The target is glucosamine 6-phosphate N-acetyltransferase from Onchocercidae.

Target sequence: LQNFVADCKTIFAESFLNFIHSQGLPEVPEGYHLRPLMSTDYRRGYLELLSQLTVVGDVTEEMFLRRFSLMRSTSPPSYYIIVIEHKEIKRVVASATLVLEWKFIHDTGCRGRIEDVVVDKSIRGQHFGMLLNQHLVALARYIGVYKLSLECKDELISFYKQFGFQKDEGNNFLVQKF

Starting binder sequence: SQEEEDAELLKEARDFLFFLERGGGDPELAREFREFFEEVKRDGSLMPRLRELFERLHQGEPFPELLREAIQ

Computed backbone of the complex, before any changes:
């Protein structure tokens, strides 16, 4: 019975967040906990939350755990998925991802991408998107990425500018869907 | 099991060292932790010190003081 608790793992070390949070990031509202994604978040509604953003499909808990394990096993750690958990109902209600890409350019540097930003529709407008981005930008800055990028709809450009992003004029994002 | 717990602790320590070494913070602190971590890998009897360090770090105690106590 106690092995269930012992098998709970975070996708990246919580000490990373504790370390950068102490350096002046805003407090999370009472009743909520900002933390790394946990292996047990399948049961806390993580995929249901993601389905508010895009297509998730039929993902079983085994499929989730296998992908979780692959992301967690990257060395150096390359997937920083954070969530906001509602403490009373024990559900994940917001999430965002920072992905690192290791390069030969920029003196064998690293770039970051913010992806999969989602806040549960019942709690939008309470600045949870801001908190998520503030934490991921801080992580990326500390890690020393040479560039941090994301894609967003036109109406969100002004929102992301408050974290230091700006439109990259003259460059285009092209997509091919399969 | 204790072996699985030790492996997870060593993974966390390795990842935290990477984090410290990438940061623009205190390079001497990163060097001290690297030296301590290498010592723990060579001398398994030091695992309890590493475990206590991370347990207290998770409770919010400041890392530099915790490292100093772990290396004596």
């Amino acid at each position: 019975l106690q092995n269930f608790v012992a098998d709970c793992k975070t996708i990246f070390a919580e000490s990373f967040l504790n370390f950068i949070h102490s350096q002046g990031l805003p407090e999370v509202p009472e009743g909520y906990h900002l933390r790394p994604l946990m292996s047990t978040d399948y049961r806390r509604g993580y995929l249901e939350l993601l389905s508010q953003l895009t297509v998730v499909g039929d993902v079983t808990e085994e499929m989730f755990l296998r992908r979780f394990s692959l992301m967690r096993s990257t060395s150096p750690p390359s997937y920083y998925i954070i969530v906001i958990e509602h403490k009373e109902i024990k559900r994940v209600v917001a999430s965002a991802t920072l992905v690192l890409e290791w390069k030969f350019i920029h003196d064998t540097g690293c770039r970051g991408r913010i992806e999969d930003v989602v806040v549960d529709k019942s709690i939008r407008g309470q600045h949870f998107g801001m908190l998520l981005n503030q934490h991921l930008v801080a992580l990326a800055r500390y890690i020393g990425v040479y560039k941090l990028s994301l894609e967003c709809k036109d109406e969100l450009i002004s929102f992301y500018k408050q974290f230091g992003f700006q439109k990259d004029e003259g460059n285009n994002f092209l997509v091919q869907k399969f | 099991s204790q072996e699985e717990e030790d492996a997870e602790l060593l993974k966390e320590a390795r990842d935290f060292l990477f984090f410290l070494e990438r940061g623009g913070g205190d390079p001497e602190l990163a060097r001290e932790f690297r030296e301590f971590f290498e010592e723990v890998k060579r001398d398994g009897s030091l695992m309890p010190r590493l475990r206590e360090l991370f347990e207290r770090l998770h409770q919010g105690e400041p890392f530099p003081e915790l490292l100093r106590e772990a290396i004596q």

All structures and binding changes described here are computational predictions, not experimental observations.

Step 1 changes the binder's F to M at position 19 and G to D at position 23. The binder bearing both is predicted to stick to the target far worse than the starting design. In that design, F19 of the first helix rests against the target's F16, F19, L139, Y142 and I143, while loop residue G23 only grazes Y142. The variant has no reliable pose. Flexible methionine may fill this hydrophobic patch less well than a ring, though the changes are not tested separately. The starting design remains the current lead.

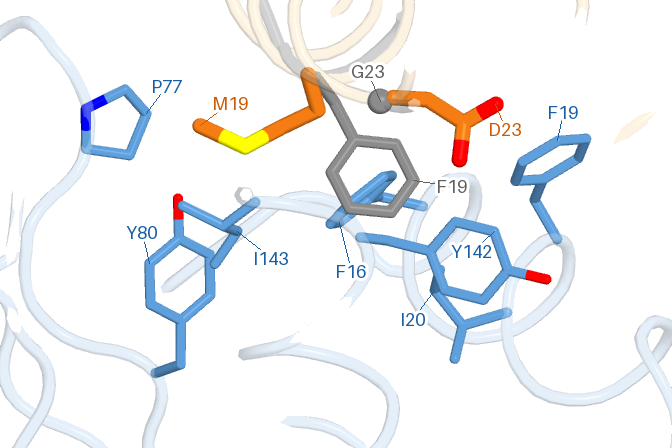
F to M at position 19 and G to D at position 23 near the target's F16, F19 and Y142, with old side chains gray, new ones orange and target residues blue. Each close-up shows one of several predicted models, with close polar atoms joined by dashes; the text follows the consensus of the predictions, so the two can differ.

Step 2 changes E to S at position 8, E to S at position 12 and F to Y at position 19. With these, the binder is predicted to bind much less tightly, and its placement is uncertain. Serine cannot keep the salt bridges from binder E8 to the target's K9 and R72, and it offers less surface than E12 lays against target A13. Tyrosine brings a hydroxyl to a largely nonpolar patch. Any of these could contribute.

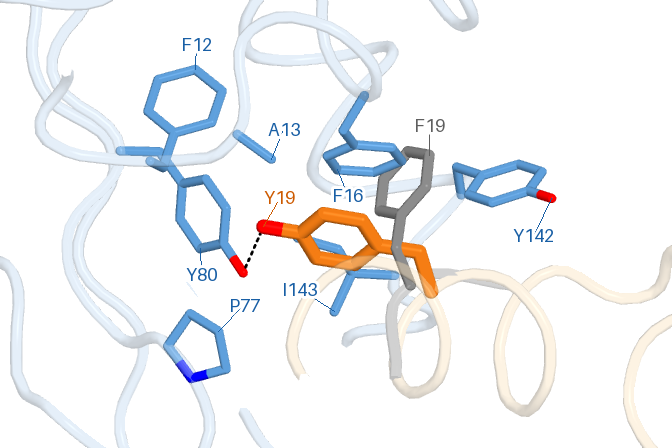
F to Y at position 19, with the target's F16, Y80, Y142 and I143.

Step 3 changes E to R at position 12, F to I at position 18 and G to E at position 24. This variant is expected to show far weaker binding than the current lead. Binder F18 lies against the target's P76, P77 and W102, ring-shaped partners that plausibly suit phenylalanine better than branched isoleucine. The other changes reverse a charge beside target A13 and add one near Y142. Without a dependable pose, the cause stays open.

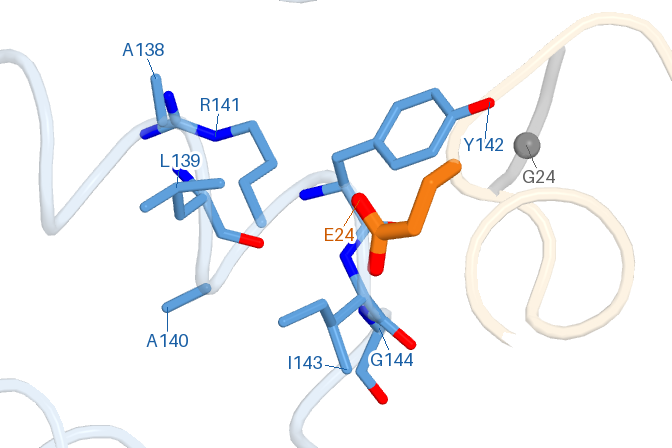
G to E at position 24 near the target's R141, Y142 and I143, with the variant laid onto the earlier design's pose.

Step 4 changes G to D at position 23 and H to N at position 58. The pair greatly improves predicted binding and is carried forward as the current lead. Where glycine only brushed target Y142, D23 makes a backbone-to-backbone hydrogen bond with it and rests on G144. Binder R22 gains packing on Y142 but loses its hydrogen bond to the I143 backbone, and binder F16 and L57 stop packing on target S15. N58, in the third helix, gives up histidine's faint contact with the target's S15 and N18.

Aspartate may settle the loop into a shape that pairs with the target backbone, although the two changes share the credit. Its presence here also points suspicion at M19 in step 1.

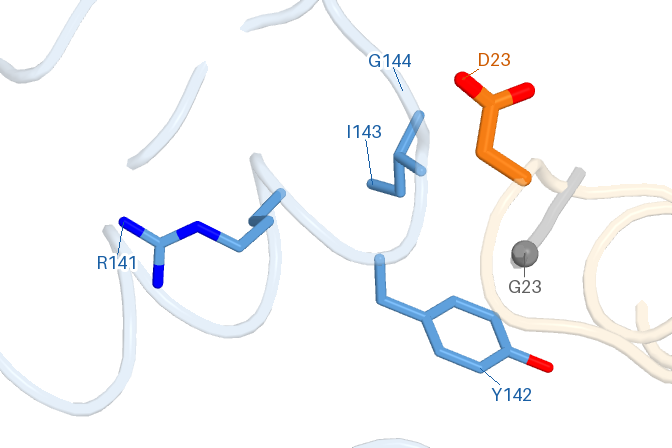
G to D at position 23, with the target's Y142, I143 and G144.

Step 5 changes S to D at position 1, F to L at position 19 and D back to G at position 23. The predicted effect on binding is strongly unfavorable. Position 1 has no lasting target contact either way. Binder L19 keeps the target's F16 and Y142 but loses target F19 and the hydrogen bond to Y142. G23 loses its own backbone bond, and binder R22 leaves Y142. New packing by the binder's E12, D15 and F16 apparently cannot compensate.

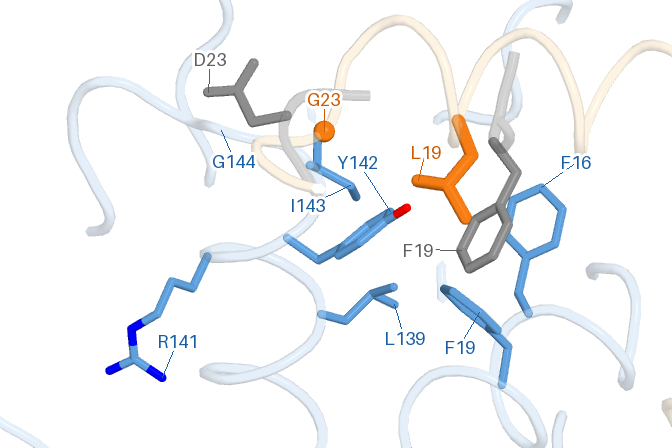
F to L at position 19 and D to G at position 23, with the target's F16, F19, Y142 and G144.

Step 6 changes F to M at position 19 and L to Q at position 57. The binder bearing these is predicted to hold the target far worse than the current lead, and no trustworthy pose emerges. Binder L57 has no stable contact to lose, so removing the ring that meets the target's F16, F19 and Y142 is the likelier cause.

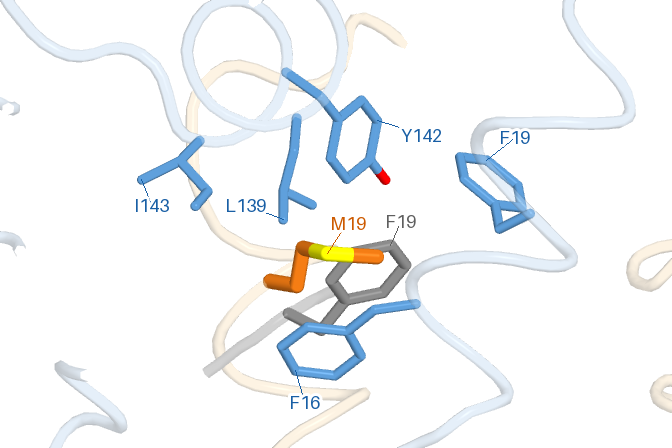
F to M at position 19, with the target's F16, F19, L139 and Y142.

Step 7 changes R to Q at position 14, F to L at position 19 and D to N at position 23. With these, modelled binding is much less tight. Binder L19 keeps its backbone bond to target Y142 but packs only on F16. N23, despite its aspartate-like shape, merely skims the target's Y142, I143 and G144, and Q14 loses a slight touch on S75. As in step 5, contacts thin at both 19 and 23, so their costs cannot be separated.

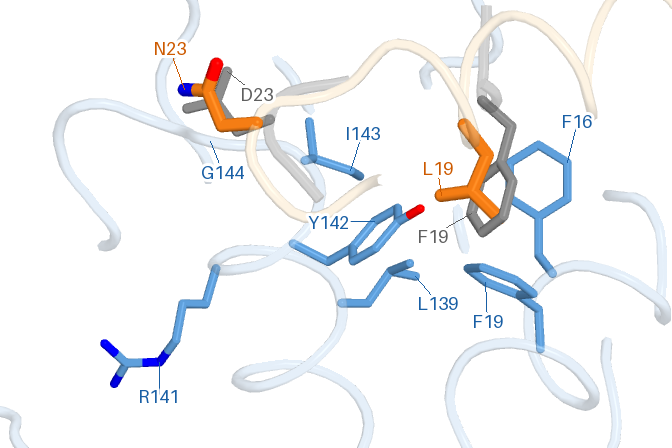
F to L at position 19 and D to N at position 23, with the target's F16, Y142, I143 and G144.

Step 8 changes R to Y at position 14, F to I at position 19 and L to A at position 20. The variant is expected to bind far more weakly than the current lead and has no credible pose. Binder R14 and L20 only graze the target's S75 and Y142, respectively, whereas binder F19 is well engaged. Isoleucine keeps its hydrophobicity but not its flat face, suggesting that shape matters here.

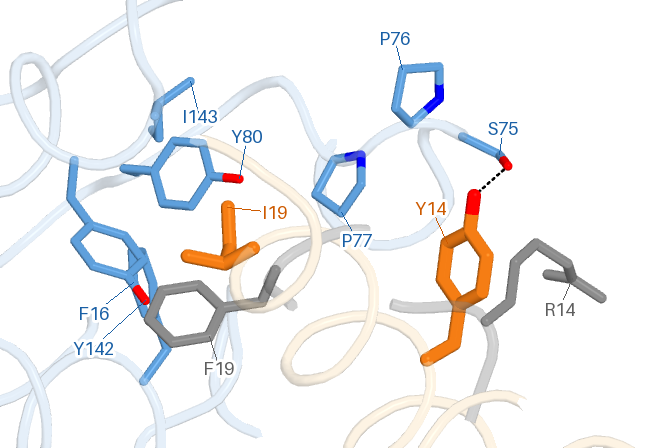
F to I at position 19 and R to Y at position 14, with the target's F16, S75 and Y142.

Step 9 changes E to W at position 12 and F to M at position 19. Together they severely impair predicted binding, leaving the pose unresolved. Binder E12 has no persistent contact in the current lead. Methionine at 19 gives the same result whichever change accompanies it, which again implicates the lost aromatic packing.

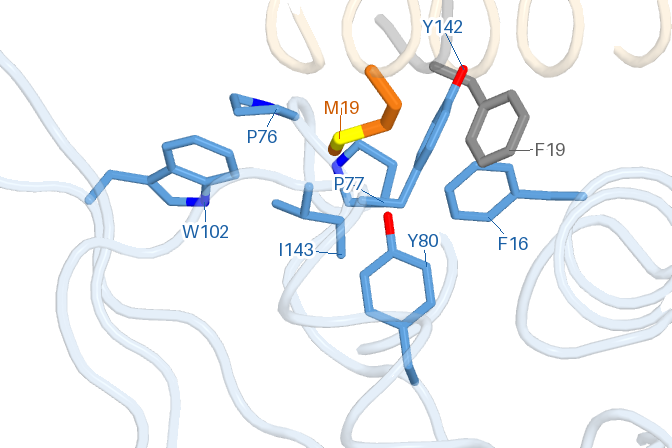
F to M at position 19, with the target's F16, Y80, Y142 and I143.

Step 10 changes E to W at position 12 and F to L at position 16. The model rates this pair as highly unfavorable for binding. Binder W12 finds the target's F12, A13 and R72, while L16 loses phenylalanine's light contact with the target's S15 and F16. The pose shifts: binder F19 gains the target's P77, Y80 and W102 but loses target F19 and the bond to Y142. The new tryptophan contacts may come at the cost of displacing the helix.

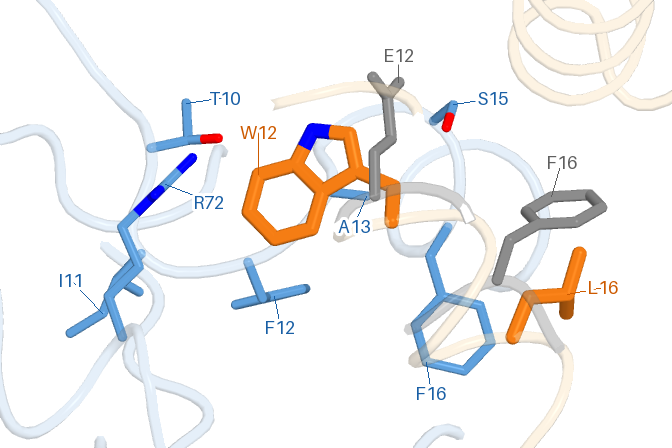
E to W at position 12 and F to L at position 16, with the target's F12, A13, F16 and R72.

Step 11 changes E to Y at position 8, F to Y at position 19 and G to V at position 24. The binder bearing them is predicted to stick far worse than the current lead, and cannot be placed with confidence. Y8 cannot form the salt bridge to target R72, and Y19 again adds a hydroxyl among hydrophobic residues. Valine may also restrict the loop where binder G24 bonds to the backbone of target Y142.

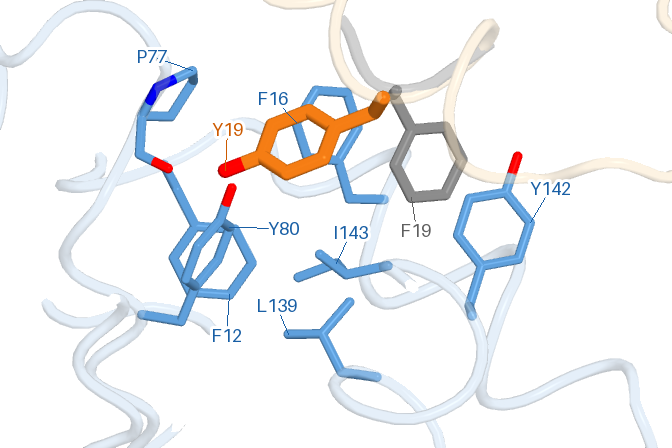
F to Y at position 19 near the target's F16, L139 and Y142, with the variant laid onto the earlier design's pose.

Step 12 changes G to K at position 24, P to S at position 62 and P to E at position 64. With these, the binder is computed to bind much less tightly. K24 loses the backbone bond to target Y142, and the binder's K11, F18 and F19 lose packing on the target's R72, P77 and F19, respectively. Gains at the target's S15 and I143 do not make up for this. Glycine may permit a turn that lysine resists, but the prolines, though not in steady contact with the target, could matter for the fold.

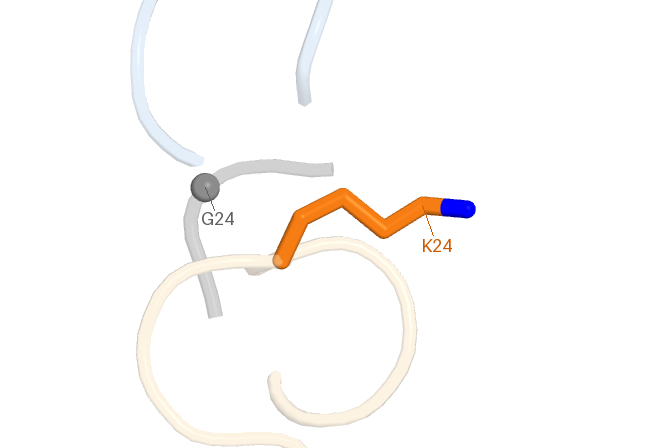
G to K at position 24, with the old binder laid onto the new pose and no target residue near enough to draw.

Step 13 changes E to W at position 12 and L to Q at position 57. The variant is expected to bind about as well as the current lead, which stays in place. Neither old residue has a stable contact. Binder W12 now hydrogen-bonds to target S15, binder F16 packs on that same serine, and Q57 lightly touches the target's S15, N18 and F19. Tolerance of this pair strengthens the case against M19 in steps 6 and 9.

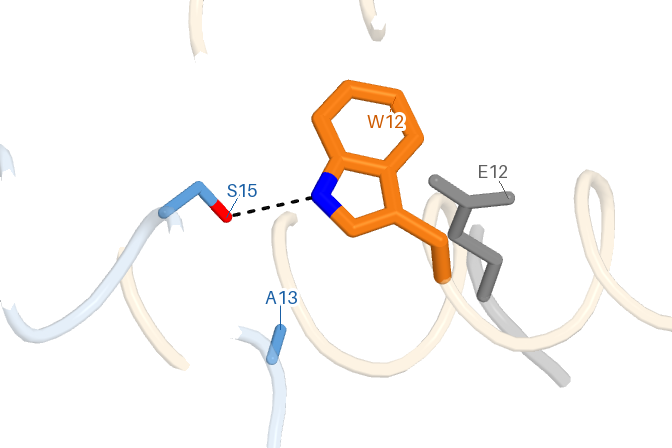
E to W at position 12, with the target's A13 and S15.

Step 14 changes E to W at position 12, F to L at position 16 and L to Q at position 57. The combination improves predicted binding and becomes the current lead. Binder L16 packs on the target's F16 and F19, where phenylalanine made only glancing contact with S15 and F16. Q57 hydrogen-bonds to target S15 and packs against it, while W12 just brushes the target's A13 and F16. Binder D15 gains target F16, and binder F19 gains Y80 and L139.

Only L16 separates this variant from step 13, and only Q57 separates it from step 10, so each helps when the other and W12 are present. The smaller leucine may let the helix seat more closely while glutamine steadies it through S15.

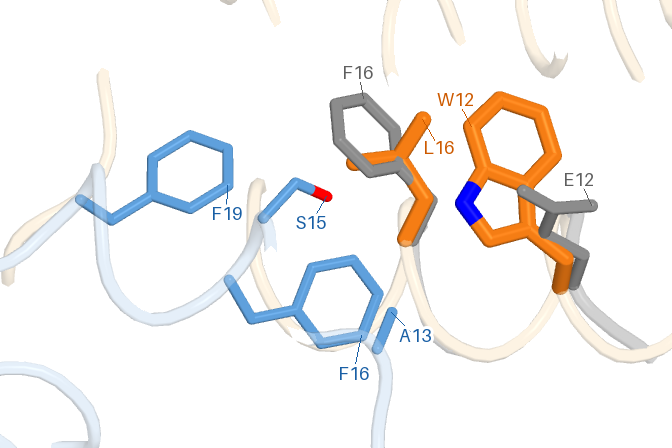
F to L at position 16 and E to W at position 12, with the target's A13, S15, F16 and F19.

Step 15 changes K to M at position 11 and L to Q at position 20. The predicted effect is very unfavorable, and the binder adopts a different pose. Binder K11 packs on target R72 and hydrogen-bonds to its backbone, despite their like charges. M11 packs on the target's F12 and R72 but cannot donate that side-chain bond. Polar Q20 loses leucine's contact with target F19. Either loss could outweigh relief of the charge repulsion.

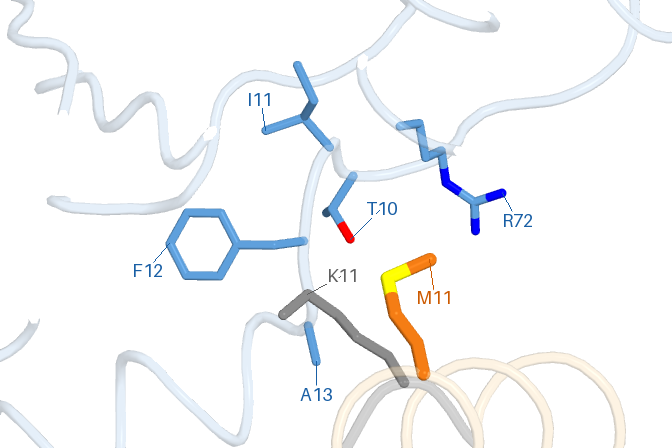
K to M at position 11 near the target's F12 and R72, with the old binder laid onto the new pose.

Step 16 changes K to S at position 11 and Q to K at position 57. The binder bearing both is predicted to stick far worse than the current lead, with no reliable pose. Serine is probably too short to reach target R72, and lysine puts a charge where a neutral amide bonds to target S15.

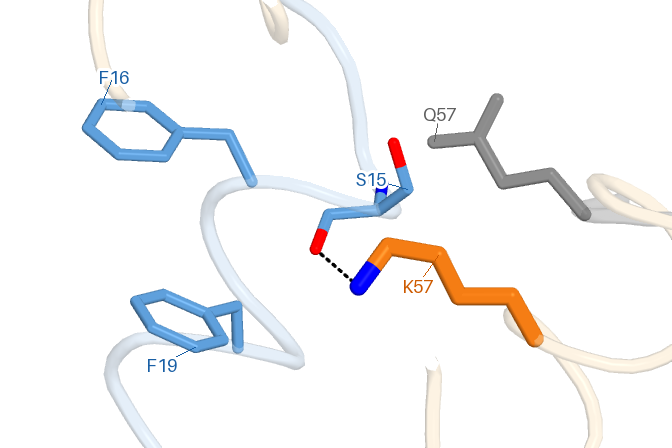
Q to K at position 57, with the target's S15, F16 and F19.

Step 17 changes K to E at position 11 and R to K at position 22. With these, predicted binding is much less tight and the pose is uncertain. Glutamate might seem a good match for target R72, but it cannot donate lysine's bond to the backbone. K22 keeps the charge but lacks the flat guanidinium group of R22, a residue that packs on the target's Y142 and I143. Either change may be responsible.

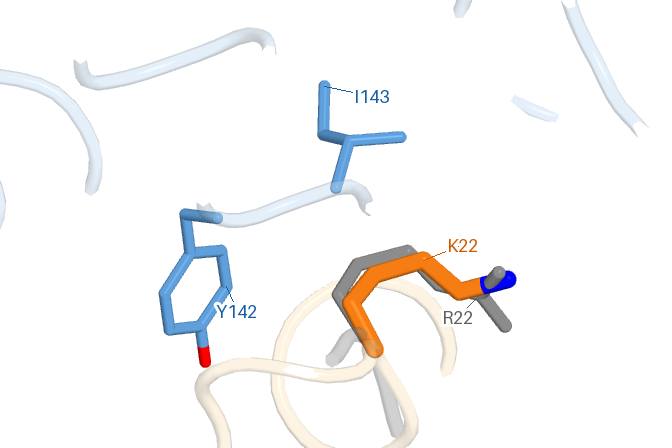
R to K at position 22, with the target's Y142 and I143.

Step 18 changes A to E at position 7 and Q to M at position 57. The variant is expected to bind far more weakly than the current lead. Position 7 stays clear of the target. M57 loses the hydrogen bond to target S15 and only skims that region. The pose shifts, binder E8 loses its salt bridge to target K9, and D15 leaves target F16. Binder W12 settles on the target's F12, A13 and R72 as in step 10, suggesting that Q57 helps prevent this rearrangement.

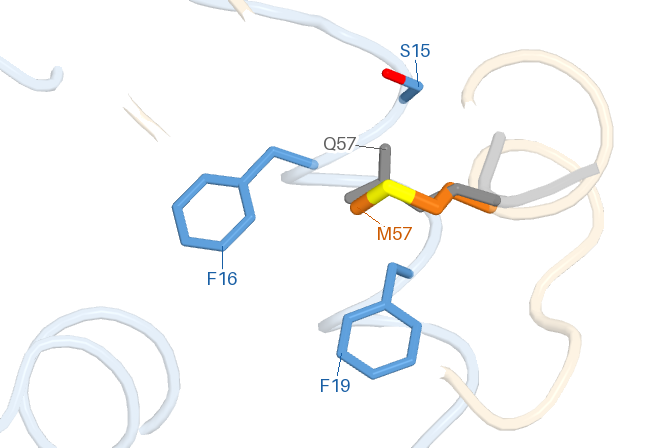
Q to M at position 57 near the target's S15, F16 and F19, with the old binder laid onto the new pose.

The best design overall comes from step 14 and carries W12, L16, D23, Q57 and N58. Its modelled interface is confident, and its predicted binding is far better than that of the starting design.

Final binder sequence: SQEEEDAELLKWARDLLFFLERDGGDPELAREFREFFEEVKRDGSLMPRLRELFERQNQGEPFPELLREAIQ

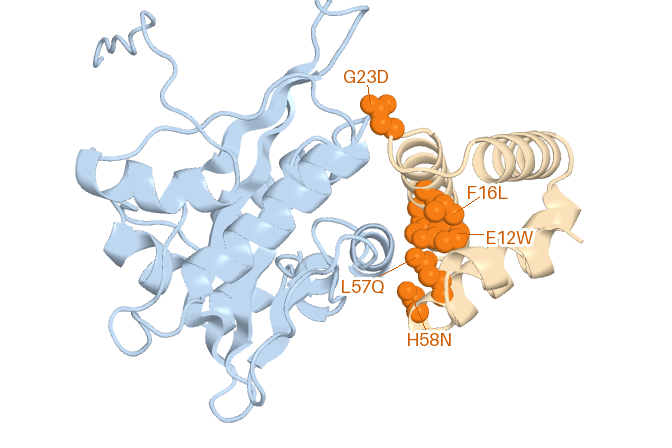
The whole final complex, with the target pale blue, the binder pale orange and the side chains that differ from the start as orange spheres.

The predictions favor a hydrophobic helix face centered on phenylalanine at binder position 19, against the target's F16, F19, Y80, L139 and Y142. Every variant with M, L, I or Y there fares far worse, though each carries other changes. Leucines at 16 and 20 and F63 of the binder extend this packing, and binder F18 covers the target's P76, P77 and W102.

Around that core, the predictions favor a binder loop of R22, D23 and G24, with arginine packing on the target's Y142 and I143 and the next two residues bonding to the Y142 backbone. They also favor an acid at binder position 8 for the target's K9 and R72, and lysine at 11 for the R72 backbone. Glutamine at 57 supplies a neutral hydrogen-bonding partner for target S15, and pays off together with L16 in the presence of W12.

The changes to avoid, judging from these mostly combined substitutions, are replacing binder F19, adding a side chain at 24, removing the hydrogen-bond donor at 11 and giving up Q57 once W12 and L16 are in place. New contacts that come with a displaced helix bring no predicted benefit.